Variants of a minibinder for a Bet v I/Major latex protein domain-containing protein

The target is a Bet v I/Major latex protein domain-containing protein from asterids.

Target sequence: MAQLCRLEHQIEIKSSPAWFFDIYKNKTYLMPKISPDNIQSIQVLEGDGRSVGSVRMWTYILGSPVMAKDKIDAVDEENRSITFDLIGGEVTNYYKSFKATLQATSKDGTNLAKWTLEYEKANEHVPTPHSHIDFLATLGREIDSYLLKA

Starting binder sequence: SEKAAEEFYNELAKIGYKFMQEQKAKGKDSKKLNQAFRDFIDALYEAPGDPAKQIEILQAFMAKIA

Predicted structure:
Amino acid sequence: MAQLCRLEHQIEIKSSPAWFFDIYKNKTYLMPKISPDNIQSIQVLEGDGRSVGSVRMWTYILGSPVMAKDKIDAVDEENRSITFDLIGGEVTNYYKSFKATLQATSKDGTNLAKWTLEYEKANEHVPTPHSHIDFLATLGREIDSYLLKA
Amino acid sequence: SEKAAEEFYNELAKIGYKFMQEQKAKGKDSKKLNQAFRDFIDALYEAPGDPAKQIEILQAFMAKIA
Repeated sequence: MAQLCRLEHQIEIKSSPAWFFDIYKNKTYLMPKISPDNIQSIQVLEGDGRSVGSVRMWTYILGSPVMAKDKIDAVDEENRSITFDLIGGEVTNYYKSFKATLQATSKDGTNLAKWTLEYEKANEHVPTPHSHIDFLATLGREIDSYLLKA
Repeated sequence: SEKAAEEFYNELAKIGYKFMQEQKAKGKDSKKLNQAFRDFIDALYEAPGDPAKQIEILQAFMAKIA
């Protein structure tokens, strides 16, 4: 039985949770414009790029360019949650499995974006993926800023 | 192999990125350089399975922003 690890991080957002979620679900093509220092390219390899089963190729900056292939694993439009399964690229050298879930919510008048990483390390020397959390939080803040100017 | 092709793309991307950062350090327009880099990355993805073409694409990018 594989040992799954979990890491969560949450930021406050000022934009609508529905609009924030929509960027991740339907409008990822905007991310290179929104976050030009961090997202360089997103190419749809299979499917429509927004439905469960769609496969994309990302080039993003984690200190230097990193290429990753992901698949949309689950979409819950009602709860504004989307799960990405990282199935290729450099991350698969370090993790046997790696999923990221975004959920955008409102709680007590505050809007929130939460990322949940679920992963299996390839060996005991692989670090906890704090760099991916930091990247996702930075991107999330830039998405929020973009949406506030719309 | 698909994994080998992904690794080759990533190595070329790293070379181009380092060169672009050097041009930014010389004071060149960061917005123009960022756009040129994204165009370069897109061009690499449009030449799958053709390492010679991908090397040409890198060389053209570097010449363009030098």

Every structure and binding outcome here is computed, and none comes from measurement.

Does K14Y+D42N make the starting design, our first reference, a weaker binder of the target?

Prediction: Yes, weaker. In the reference, binder K14 on helix 1 rests against target P65, and binder D42 on helix 2 hydrogen-bonds to target S41 and Q43. The variant removes both charges and cannot be placed reliably on the target, so neither mutation can be singled out.

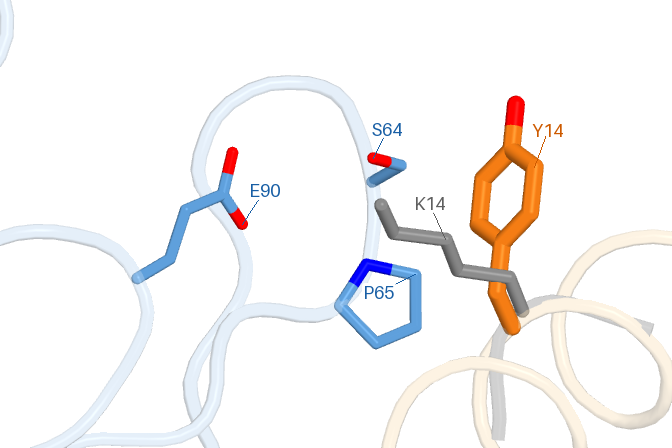
K14Y overlaid on the reference pose, with the old side chain gray, the new one orange and target S64, P65 and E90 blue. Throughout, dashed lines are the polar contacts of just the one model drawn; the text counts only contacts that most of the models share.

Would you tell me whether the E7I+R38V variant binds more tightly or more loosely than the reference?

Prediction: More loosely. Binder E7 on helix 1 has no consistent target contact, while R38 on helix 2 lies against target Q40. Valine may be too short to replace that contact, but the variant's pose is uncertain and E7I could also contribute.

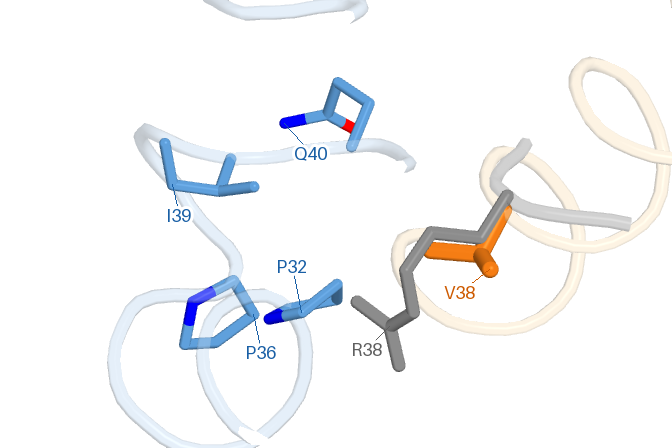
R38V beside target P32, P36, I39 and Q40.

Could you say whether A13W+R38I is a favorable change for binding?

Prediction: No, unfavorable. The small A13 on binder helix 1 sits against target P65, where tryptophan may be too bulky. Isoleucine also puts a nonpolar group where binder R38 meets target Q40. No dependable pose emerges to separate these possibilities.

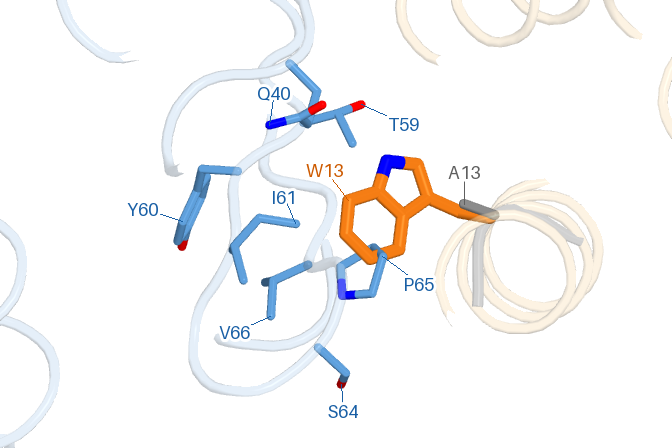
A13W overlaid on the reference pose, near target Q40, T59, I61 and P65.

May I ask whether R38Q is bad news for binding?

Prediction: No, it's good news, and this variant becomes the reference. Like arginine, binder Q38 touches target Q40, but it adds hydrogen bonds to the backbone of target P32 and I39. Its amide can both donate and accept hydrogen bonds, which probably suits this exposed backbone. Elsewhere, binder K24 gains a salt bridge to target D37, binder K3 loses its hydrogen bond to target N93, and binder E6 loses its links to target K69 and G89.

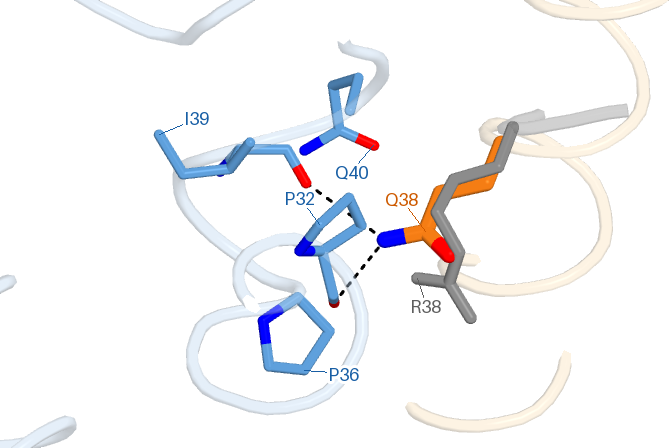
R38Q beside target P32, P36, I39 and Q40.

Does K14L weaken binding?

Prediction: Yes, greatly. In the current reference, binder K14 forms a salt bridge with target E90. Leucine cannot pair with that negative charge, which may explain the drop, although the variant has no reliable pose to inspect.

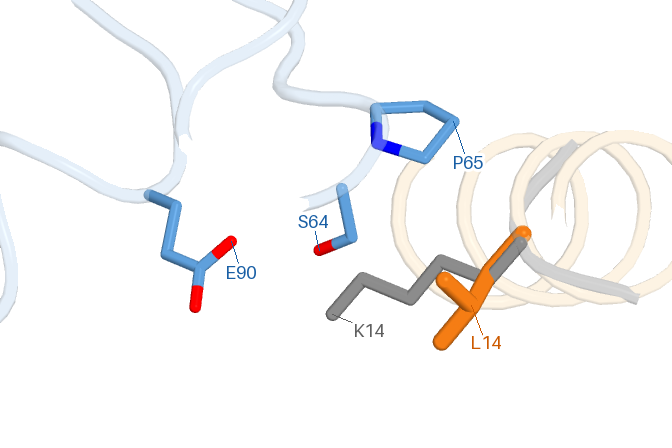
K14L overlaid on the reference pose, near target S64, P65 and E90.

Does Y17M make this a weaker binder?

Prediction: Yes, much weaker. Y17 on binder helix 1 lies against target I61, S64 and P65. With methionine, the binder's placement becomes uncertain. A flexible chain is probably a poor substitute for a broad, flat ring on this patch.

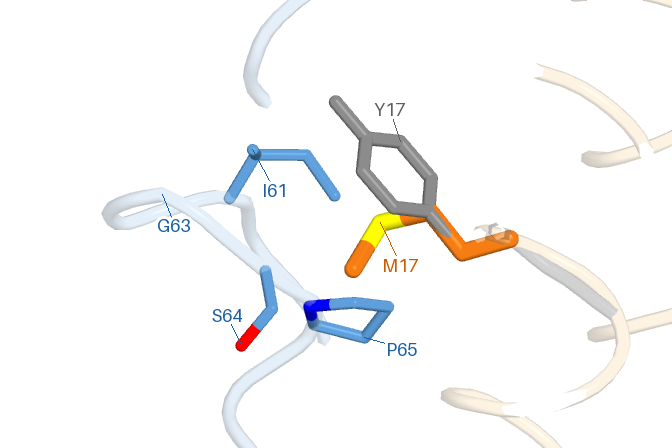
Y17M overlaid on the reference pose, near target I61, G63, S64 and P65.

Would you kindly tell me whether the Q38T variant binds more tightly or more loosely than the reference?

Prediction: Far more loosely. Binder Q38 hydrogen-bonds to the backbone of target P32 and I39, whereas the threonine variant finds no convincing pose. Threonine is polar too, but shorter and branched, suggesting that reach matters as well as polarity.

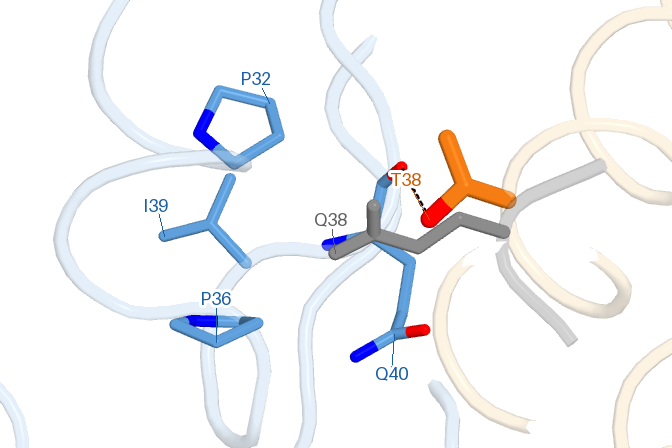
Q38T beside target P32, P36, I39 and Q40.

Could you say whether E2D+Q38M is favorable for binding?

Prediction: No, strongly unfavorable. Aspartate shortens binder E2, which forms a salt bridge with target K69. Methionine roughly matches the length of binder Q38 but lacks the amide that engages the target backbone. Either could matter, and the variant's contacts cannot be read with confidence.

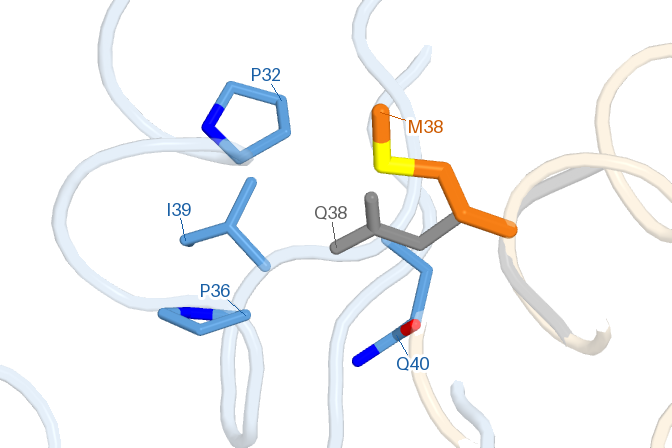
Q38M overlaid on the reference pose, near target P32, P36, I39 and Q40.

I would like to ask: is N10L bad news for binding?

Prediction: No, it's very good news, and N10L joins R38Q in the reference. N10 on binder helix 1 only grazes target P65, V66, M67 and E90, while leucine settles against P65 and V66. A nonpolar side chain probably covers this hydrophobic stretch of strand better than an amide does. Binder E6 also regains its salt bridge to target K69 and binder K14 leans on target P65, though binder Y9 loses contact with target M67.

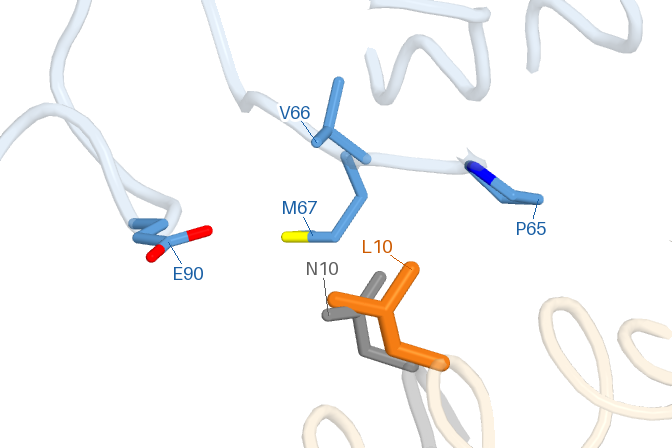
N10L beside target P65, V66, M67 and E90.

Does A13I+Y45F weaken binding?

Prediction: No, it strengthens it, and both mutations pass into the reference. Binder I13 keeps alanine's contact with target P65 and also reaches T59. On binder helix 2, F45 keeps tyrosine's contacts with target Q43 and M57 and adds M67. Binder Y9 and L10 also pick up target M67, and binder E6 meets target M57, while Y9 lets go of target M57 and T59. Fuller nonpolar packing is a plausible cause, but neither mutation can be credited alone.

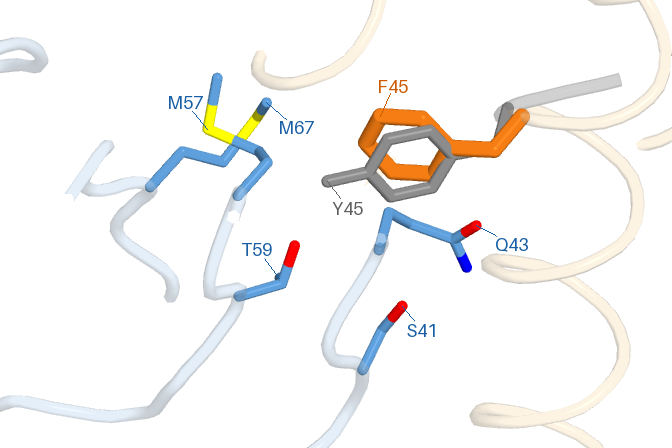
Y45F beside target S41, Q43, M57, T59 and M67.

Does F37T make this a weaker binder of the target?

Prediction: Yes, weaker. The ring of F37 on binder helix 2 rests against target Q40, which threonine hardly reaches. The smaller side chain presumably leaves that surface less well covered.

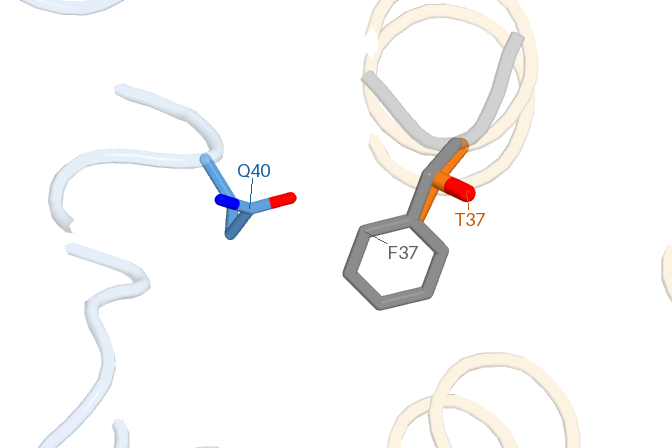
F37T beside target Q40.

Would you tell me whether the Y9I variant binds more tightly or more loosely than the reference?

Prediction: Neither; it binds about as well, and the reference keeps Y9. This binder tyrosine lies against target M67, while isoleucine only brushes it. The contact may be dispensable because binder L10 and F45 also cover that methionine.

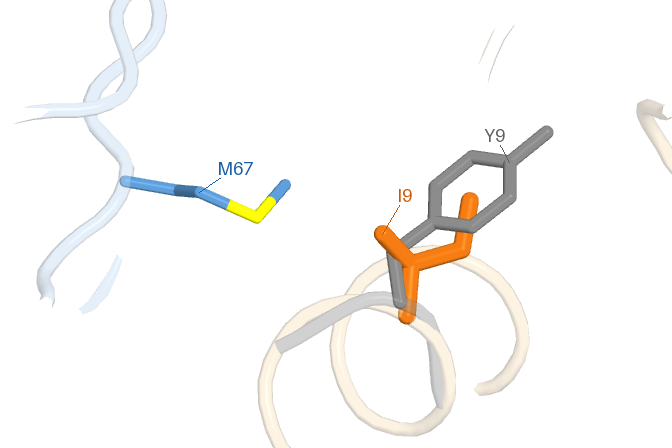
Y9I beside target M67.

Could you say whether E2D+I13Y is a favorable change for binding?

Prediction: No, strongly unfavorable. Binder E2 now only grazes target K69, and aspartate has no lasting contact. Binder Y13 keeps isoleucine's contacts with target T59 and P65, reaches V66, and hydrogen-bonds to Q40 and the Y60 backbone. However, binder L10, I41 and F45 lose contact with target P65, Q40 and M67, respectively. The large ring may disturb the surrounding fit despite its new contacts, though E2D may share responsibility.

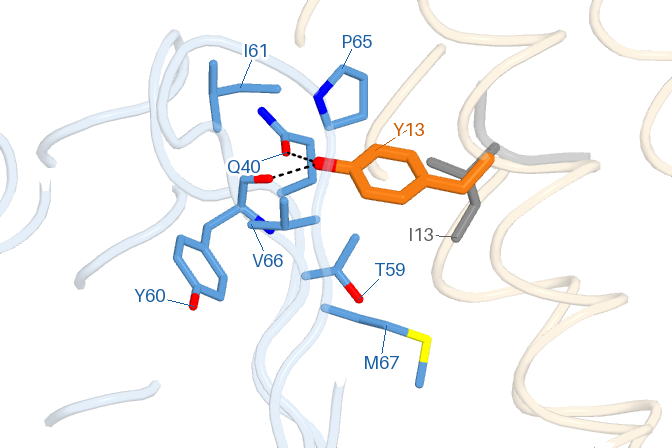
I13Y among target Q40, T59, Y60, P65 and V66.

May I ask whether Y17L is bad news for binding?

Prediction: Yes, very bad news. Binder Y17 covers target I61 and P65, and with leucine the complex has no trustworthy pose. Together with Y17M, this suggests that hydrophobicity alone is insufficient and that tyrosine's size or shape matters.

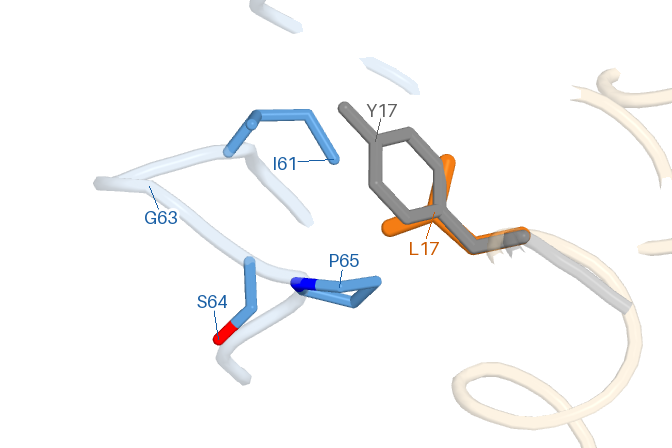
Y17L overlaid on the reference pose, near target I61, G63, S64 and P65.

Does L10E+I41T weaken binding?

Prediction: Yes, greatly. Binder E10 touches target M67 and hydrogen-bonds to its backbone, but gives up leucine's packing against P65 and V66 and brings a negative charge near target E90. On binder helix 2, I41 fits against target Q40, S41 and T59, which threonine scarcely reaches. Binder D42 also loses its hydrogen bond to target S41. Repulsion and lost packing may both contribute.

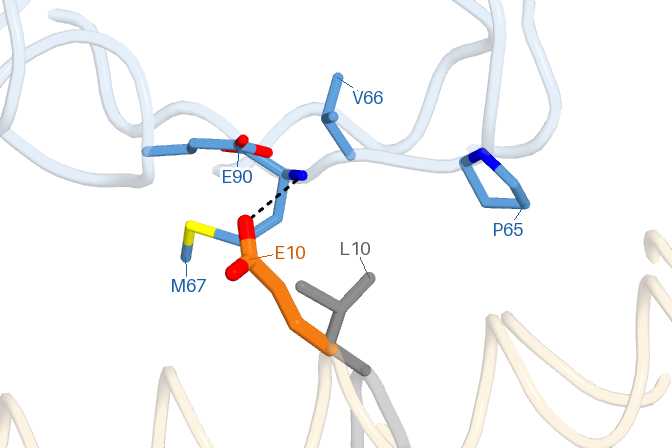
L10E beside target P65, V66, M67 and E90.

Does L10W+D42Q make this a weaker binder?

Prediction: Yes, much weaker. Binder W10 retains leucine's contacts and adds target T59, but binder I13 loses its hold on target T59 and P65, which suggests crowding. Binder Q42 keeps aspartate's hydrogen bond to target Q43 but not the one to S41. The effects of the two mutations cannot be separated.

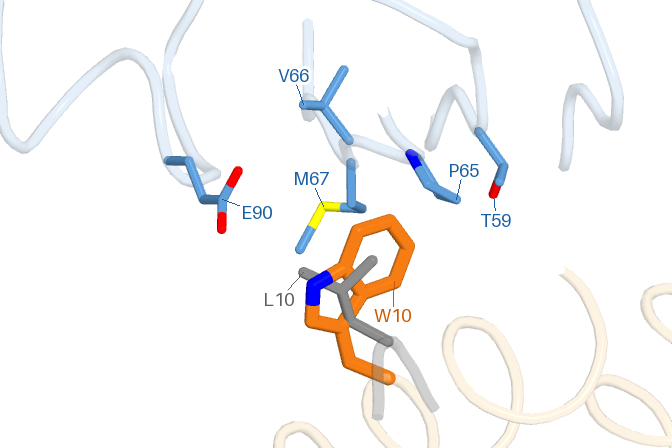
L10W beside target T59, P65, V66, M67 and E90.

The best design overall carries N10L+A13I+R38Q+Y45F. It has a confidently modelled interface and is predicted to bind far better than the start.

Final binder sequence: SEKAAEEFYLELIKIGYKFMQEQKAKGKDSKKLNQAFQDFIDALFEAPGDPAKQIEILQAFMAKIA

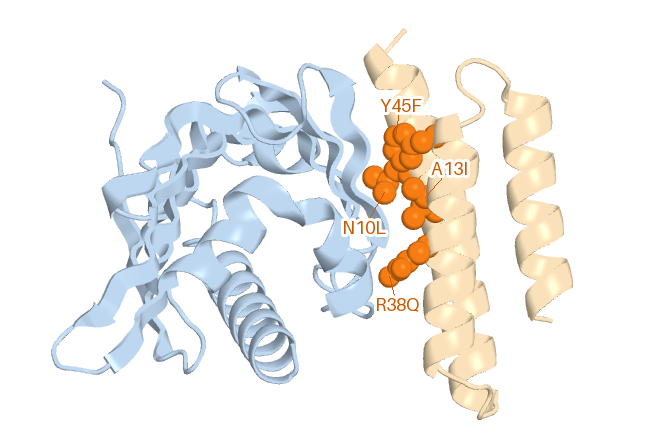
The final complex, with the target pale blue, the binder pale orange and the side chains of N10L+A13I+R38Q+Y45F as orange spheres.

On binder helix 1, the predictions favor medium-sized nonpolar side chains against target T59, P65, V66 and M67: leucine at position 10 and, on evidence shared with Y45F, isoleucine at 13. They favor keeping binder Y17 over target I61 and P65, with binder K14 alongside. Binder E6 and K24 supply salt bridges to target K69 and D37, while binder position 9 accepts either tyrosine or isoleucine.

On binder helix 2, they favor glutamine at 38 to reach the target backbone at P32, and phenylalanine at 37 against target Q40. The best design also has binder I41 against target Q40, S41 and T59, binder D42 hydrogen-bonded to target S41 and Q43, and binder F45 over target Q43, M57 and M67, although these positions are varied only in paired mutations.

The predictions argue against leucine at binder position 14, leucine or methionine at 17, and threonine at 37 or 38. Less directly, paired mutations warn against bulky aromatics at 10 or 13, nonpolar side chains at 38, a smaller residue at 41, replacing the aspartate at 42, and a negative charge near target E90.